Tuning a minibinder against a Prevotella siderophore biosynthesis protein

The target is a siderophore biosynthesis protein from Prevotella, or possibly one domain of it. The site is a stretch of β-strands and adjoining loops, where aliphatic and aromatic side chains lie among charged ones.

Target sequence: MPKITIDLVERGTYANVSLWRISESEEELLSQKPFLQQYVVEMENMKSSARRLEYLVTRALLYEAVGEAGRIFHYPTGKPYLQDGRNISISHTKGYVAIAVSKEYNVALDMEYVSDRVCRVADKFLRSDENAETTLQKLLVWCAKETLYKLHSEDNLTFHEIRVEDVPEVKEHDFGELYIENIRRNKQVKVAFIVTEGFILAFAKEKHAEMN

Starting binder, 71 residues: HKSDDDDDEDKDMIEILFILIYMVVLLEIQEKIKDEKEREELLEILEEIENLYFKDPEKGLDKIKILYKSF

Here is the predicted structure of the unmutated complex.
């Protein structure tokens, strides 16, 4: 069972980012990680085995990252948070789950499997000033905009209020950073990304608003 | 002065990129390297790169980029 966890447990100012490739059955997860039994009742109305696995893996990743504090709650907007107030972002795509957790930083990540489906909706999310000609460029722009949307979720941004400044040329196995703008705030954010054979993963963080 | 924020973001970006690449390299090793001896050798190399990263983040990032590109 390949579980991949990378811990930025550094100096308390960074994020924990973790990735898990789902290869287990529900029975295997519950047997290997008995603490997951508490979530079985919460899954009673979930029809899809894929959705149930994503649910359990997400809780397993959180437990490994932050222990018992990893219980997920939701604001009325749907944004998740941890009981102890830590910031969190969760994304899943085609058999993978990724999470990011941070005490001091607002965090967002988005993971999108590689396919040409993004091309069918590109005209709905691309701005005229965004040059995204290839499928991977379109998918990267989509992934980056989802990341910023989550990072600034209180703004409830539209796709046209989000601008990727210089869409990079990208191929499989590329990685880098790009700038993305919340036009409503006139605020620029760096987004880190990696392009794999199977998915793109994008990540952004931002310092919490300071108290007055 | 806003330039202080830029320096911190550059250092943070190096760390974030290292972590993203590290996660993907681990995934690639586990999924694509079938020979157990070769897998163990690659995991040792990755550990050495991680140790280098903690001493010199830019050099660690450069080394893991090379490893990732070899896949």
């Amino acid at each position: 069972m390949p579980k991949i966890t990378i811990d930025l447990v550094e100096r308390g100012t960074y994020a924990n980012v973790s990735l898990w490739r789902i290869s287990e059955s529900e029975e295997e997860l519950l047997s290997q990680k008995p603490f997951l039994q508490q979530y079985v009742v919460e899954m009673e109305n979930m029809k899809s085995s894929a959705r149930r696995l994503e649910y359990l893996v997400t809780r397993a990743l959180l437990y490994e990252a932050v222990g018992e504090a990893g219980r997920i709650f939701h604001y009325p907007t749907g944004k998740p948070y941890l009981q102890d107030g830590r910031n969190i972002s969760i994304s899943h795509t085609k058999g993978y789950v990724a999470i990011a957790v941070s005490k001091e930083y607002n965090v967002a990540l988005d993971m999108e499997y590689v396919s040409d489906r993004v091309c069918r909706v590109a005209d709905k999310f691309l701005r005229s000033d965004e040059n995204a000609e290839t499928t991977l460029q379109k998918l990267l722009v989509w992934c980056a905009k989802e990341t910023l949307y989550k990072l600034h979720s209180e703004d409830n941004l539209t796709f046209h209020e989000i601008r990727v400044e210089d869409v990079p040329e990208v191929k499989e196995h590329d990685f880098g950073e790009l700038y993305i703008e919340n036009i409503r705030r006139n605020k620029q954010v760096k987004v880190a990304f990696i392009v794999t054979e199977g998915f793109i993963l994008a990540f952004a963080k931002e310092k919490h608003a300071e108290m007055n | 002065h806003k330039s202080d924020d830029d320096d911190d973001e550059d250092k943070d970006m190096i760390e974030i990129l290292f972590i993203l690449i590290y996660m993907v390299v681990l995934l690639e090793i586990q999924e694509k390297i079938k020979d157990e001896k070769e897998r163990e050798e690659l995991l040792e190399i990755l550990e050495e790169i991680e140790n280098l990263y903690f001493k010199d983040p830019e050099k660690g990032l450069d080394k893991i980029k090379i490893l990732y590109k070899s896949f």

All structures and binding effects described here are computed, not measured.

Helix 1 of the binder supplies most of the interface, laying I16, L20, M23, V24 and L27 across the target's V17, L19, A192, I194, F199, L201 and F203. Salt bridges flank this stripe, and helix 3 adds K65, Y68 and K69 around target F175. Each candidate is built on the current lead, initially the starting binder, and compared with it. Substitutions are always in the binder.

With D5→Q/L17→N, the modelled interface deteriorates. Position 5 has no lasting target contact in either form. Binder L17 rests on target G176, whereas asparagine hydrogen-bonds to target E177. An exposed hydrogen bond, competing with water, is probably poor compensation for nonpolar packing.

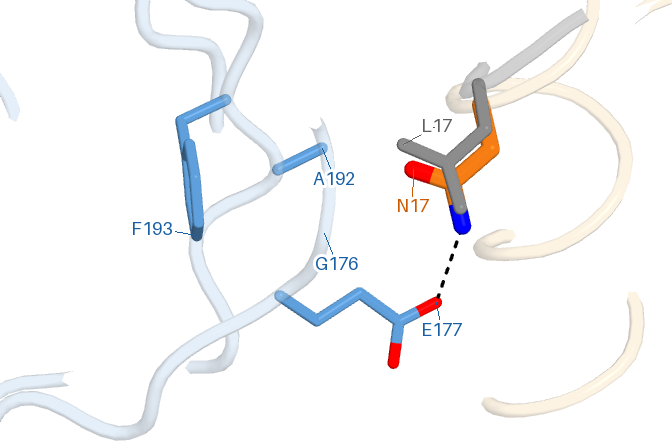
Binder L17→N, with the old side chain in gray, the new in orange, and target G176, E177, A192 and F193 in blue. Only one of the repeated predictions is pictured each time, with dashes for its possible hydrogen bonds; the text counts only contacts that most of the models share.

K65→F/K69→L, in helix 3, comes out behind in the prediction. Position 65 stays against target F175, but position 69 trades its salt bridge to target D174 for contact with target H173. Binder Y68 also slips off target F175. Either loss could outweigh the added hydrophobic surface.

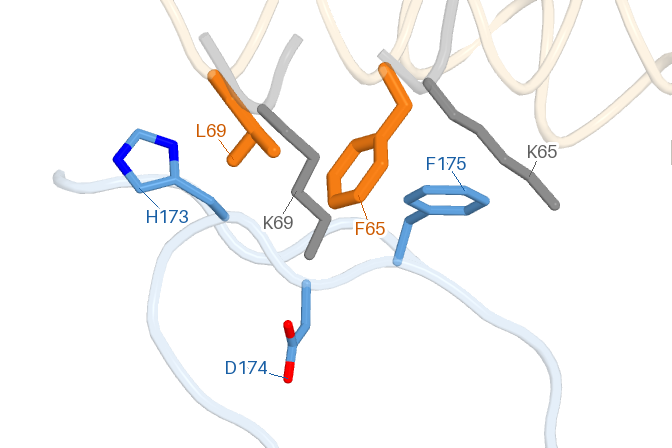
Binder K65→F/K69→L beside target H173, D174 and F175.

L27→H/Y68→S scores far below the current lead, and the binder can no longer be placed reliably. Its L27 had sat among target I4, R21, Y96 and F199, and its Y68 against target H173, F175 and I194. Making both polar likely removes important packing, though their shares of the damage cannot be separated.

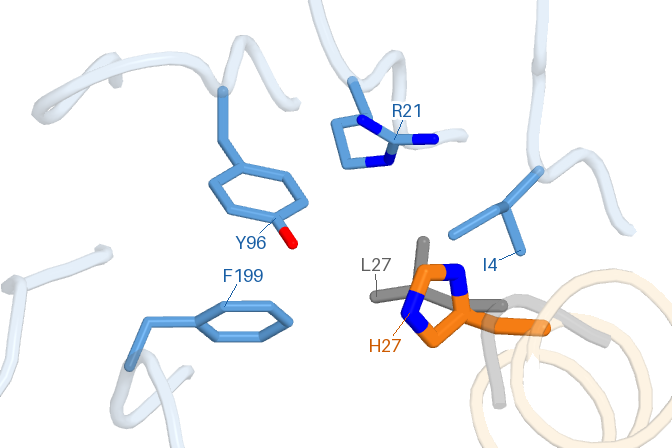
Binder L27→H with target I4, R21, Y96 and F199.

I19→P/E31→D is predicted to be harmless, but brings no gain and is not kept. Proline retains the contact with target L8 and adds target I6, while aspartate preserves the salt bridge to target R21. Proline usually strains a helix, and binder L20 loses some packing, so the contacts do not fully explain this tolerance.

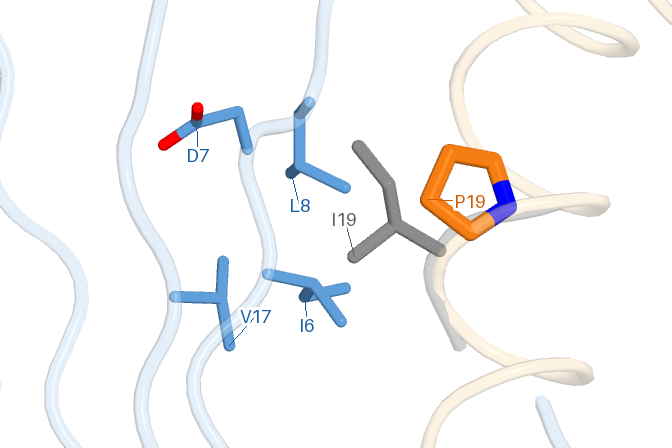
Binder I19→P near target I6, L8 and V17.

E9→D/D12→E leaves the prediction essentially level, and the current lead stands. Position 9 only grazes target K190 either way, and position 12 still meets target Y14 and pairs with target K205. Side-chain length seems to matter little for these acids.

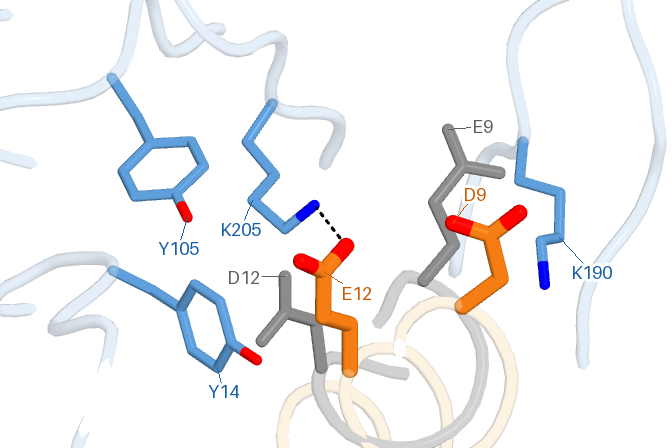
Binder E9→D/D12→E with target Y14, K190 and K205.

L17→W/E28→L is computed to be unfavorable. Tryptophan covers target G176 and E177 and hydrogen-bonds to the glycine backbone, while position 28 loses a faint contact with target H173. Binder L20, M23 and L27 each give up some packing, suggesting that the bulky ring disturbs how helix 1 sits.

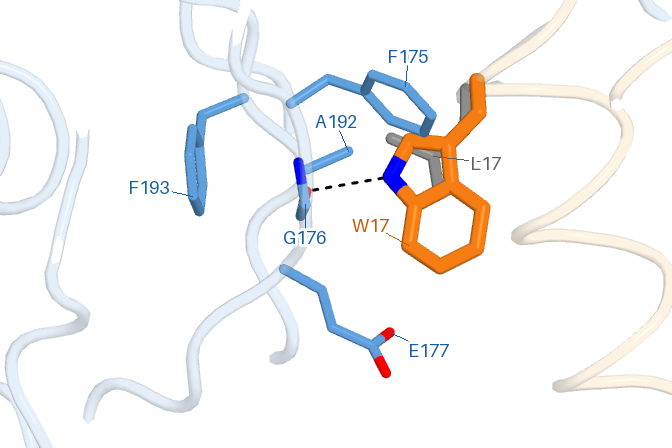
Binder L17→W alongside target F175, G176, E177 and A192.

The modelled interface deteriorates sharply with E15→Q/V24→E, leaving no dependable binding arrangement. Binder E15 lay close to target E10, so neutralizing it looks benign. Binder V24, however, was tucked against target I194 and T196, and burying a charge there is the likelier cause.

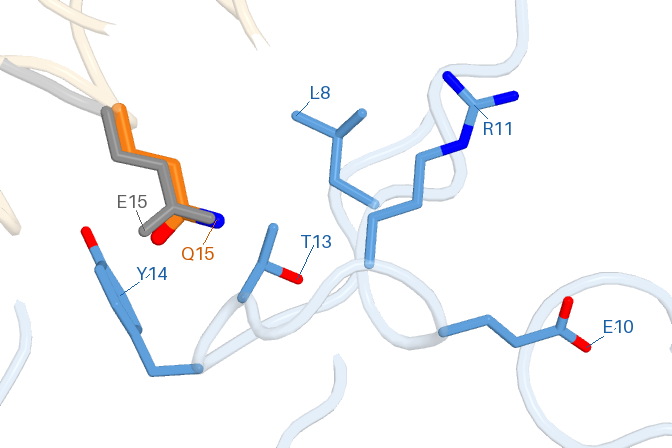
Binder E15→Q near target L8, E10 and Y14.

I16→S/L26→K comes out ahead in the prediction and becomes the current lead. Isoleucine touched target A192, F203 and K205; serine keeps only the phenylalanine. Position 26 contacts target I4 before and after. Meanwhile binder E15 gains a salt bridge to target K205, binder L17 reaches target A192, and binder L20 reaches target F203. The smaller residue may let its neighbors settle closer, although neither substitution is tested alone.

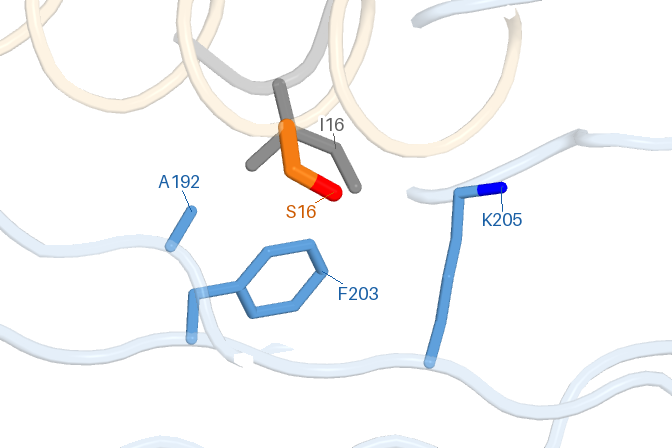
Binder I16→S with target A192, F203 and K205.

L20→F/K32→G is predicted to be very harmful. Phenylalanine keeps the leucine's partners and adds target A202, but the newly gained contacts of binder E15 and L17 vanish, and binder S16 leaves target F203. The ring may prop the helix away from the strands. Glycine also drops a marginal contact with target E197 and could weaken the helix itself.

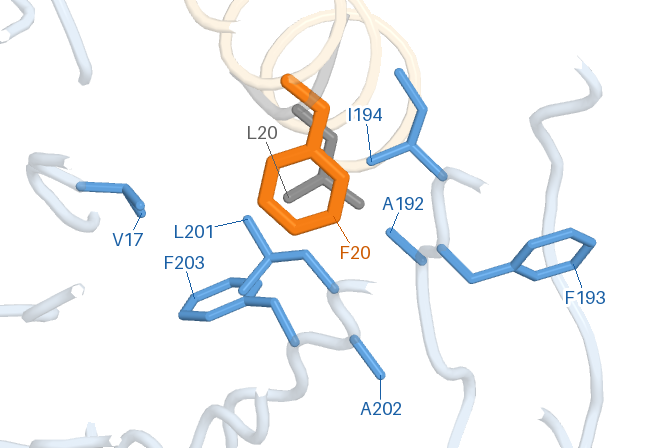
Binder L20→F among target A192, I194, L201, A202 and F203.

E31→D/F54→V scores about level with the current lead and is not carried forward. The shorter acid again pairs with target R21. Position 54, in helix 2, shifts from target L8 to target R11, so its aromatic ring appears dispensable.

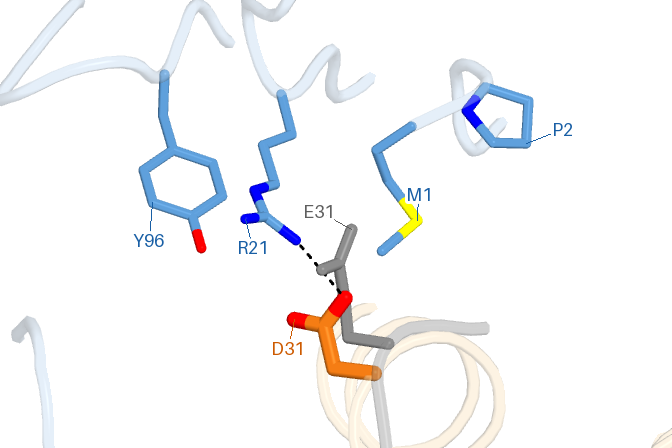
Binder E31→D near target R21 and Y96.

The candidate L27→F/F54→Y falls behind in the prediction. Position 27 keeps target Y96 but exchanges target I4 and F199 for target L19 and R21, and binder V24 loses target F199 too. Tyrosine at 54 meets target R11, as the tolerated valine did, which points toward position 27 as the problem.

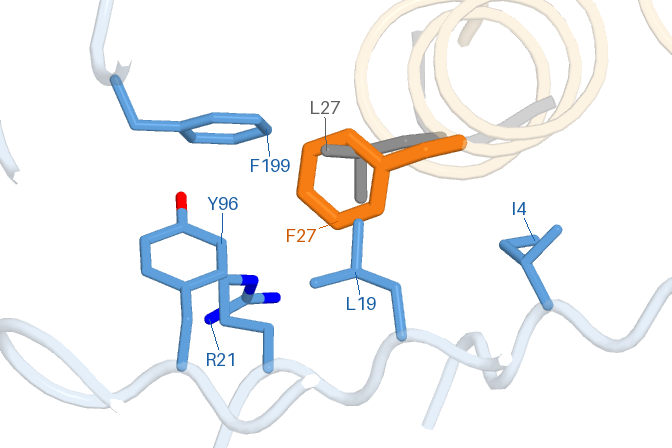
Binder L27→F with target I4, L19, R21, Y96 and F199.

Q30→M/K65→Y scores below the current lead. Methionine firms up a glancing contact with target I4, and tyrosine takes over the lysine's contact with target F175. As with phenylalanine at 65, binder Y68 loses that same target residue, so an aromatic at 65 may compete with it.

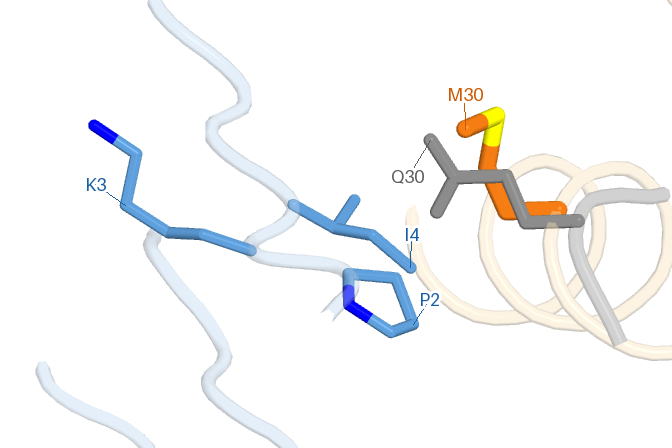
Binder Q30→M beside target P2, K3 and I4.

L20→H/M23→S is computed to be strongly unfavorable, with no trustworthy placement of the binder. Its L20 had nestled among target A192, I194, L201 and F203, and its M23 against target I4, V17 and L19. Polar replacements presumably leave this greasy center without a matching surface.

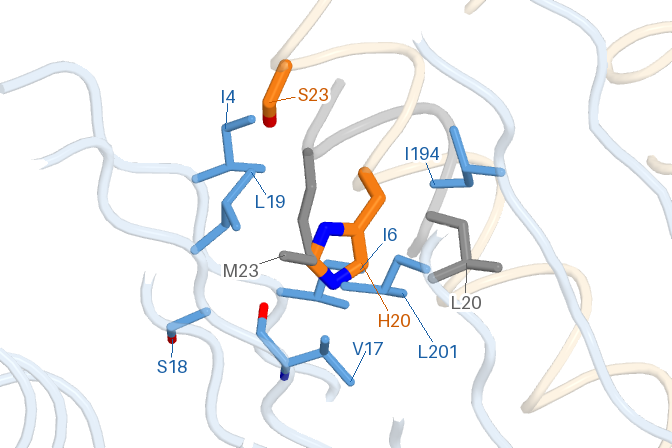
Binder L20→H/M23→S with target V17, L19, I194 and L201.

With F54→K/Y68→F, the modelled interface improves, and this candidate becomes the current lead. Lysine at 54 lets go of target L8 and finds no stable partner. Phenylalanine at 68 keeps target H173, F175 and I194 and adds target D174, while binder E28 now hydrogen-bonds to target H173. Removing the hydroxyl plausibly lets the ring fit more snugly, though the lysine may contribute too.

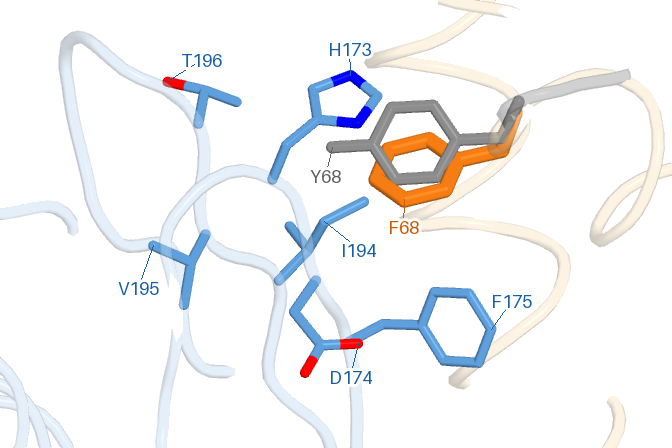
Binder Y68→F with target H173, D174, F175 and I194.

E15→Y/F68→K is predicted to be harmful. Tyrosine gains packing against target L8, F203 and K205 and a hydrogen bond to the backbone of target A15, but forfeits the salt bridge to target K205. Lysine at 68 hydrogen-bonds to target H173, which binder E28 releases, and no longer reaches target I194. Binder D10 also loses its pairing with target K190. The new contacts apparently do not repay the lost ring and salt bridges.

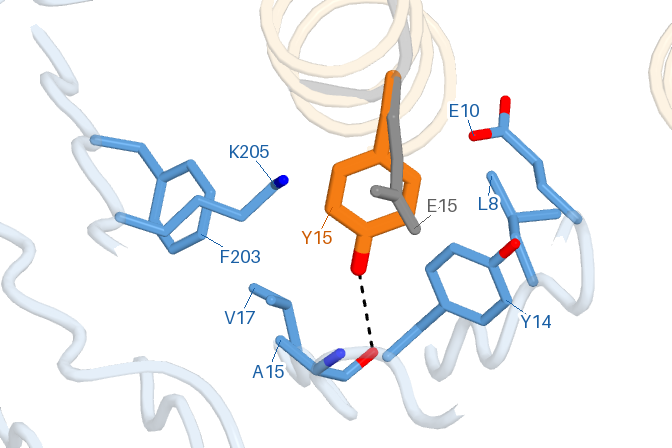
Binder E15→Y near target L8, Y14, A15, F203 and K205.

The best design overall carries I16→S/L26→K/F54→K/Y68→F. It comes out far ahead of the starting binder in the prediction, with a confidently modelled interface.

Final sequence: HKSDDDDDEDKDMIESLFILIYMVVKLEIQEKIKDEKEREELLEILEEIENLYKKDPEKGLDKIKILFKSF

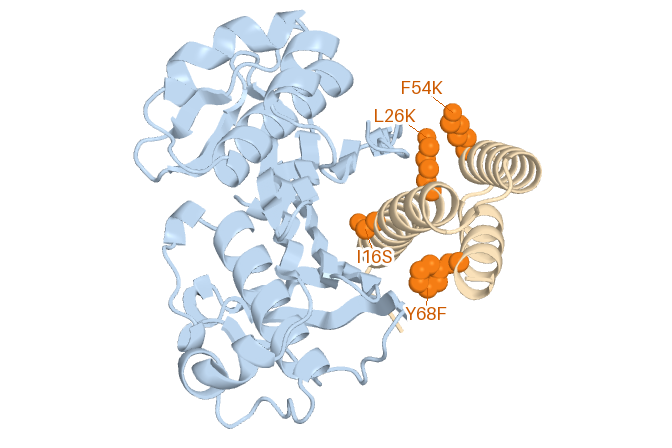
The final complex, with the target in pale blue, the binder in pale orange, and side chains that differ from the start as orange spheres.

For this target, the predictions favor a helix with medium-sized nonpolar side chains along the strands: binder L17, L20, M23, V24 and L27. They favor a small residue at 16, seen together with lysine at 26, and phenylalanine at 68 against target F175 and I194, seen together with lysine at 54. Around this core, the preferred design pairs binder D10 with target K190, binder D12 and E15 with target K205, binder E31 with target R21, and binder K32 with target E197. Either acid appears acceptable at 12 and 31, and position 54 seems permissive.

Because the substitutions come in pairs, the cautions are inferences. The predictions disfavor polar or charged residues in the binder's nonpolar stripe, bulky aromatics at 17, 20, 27 or 65, and loss of the ring at 68. An added contact seems worth little when it pushes neighboring side chains off the target.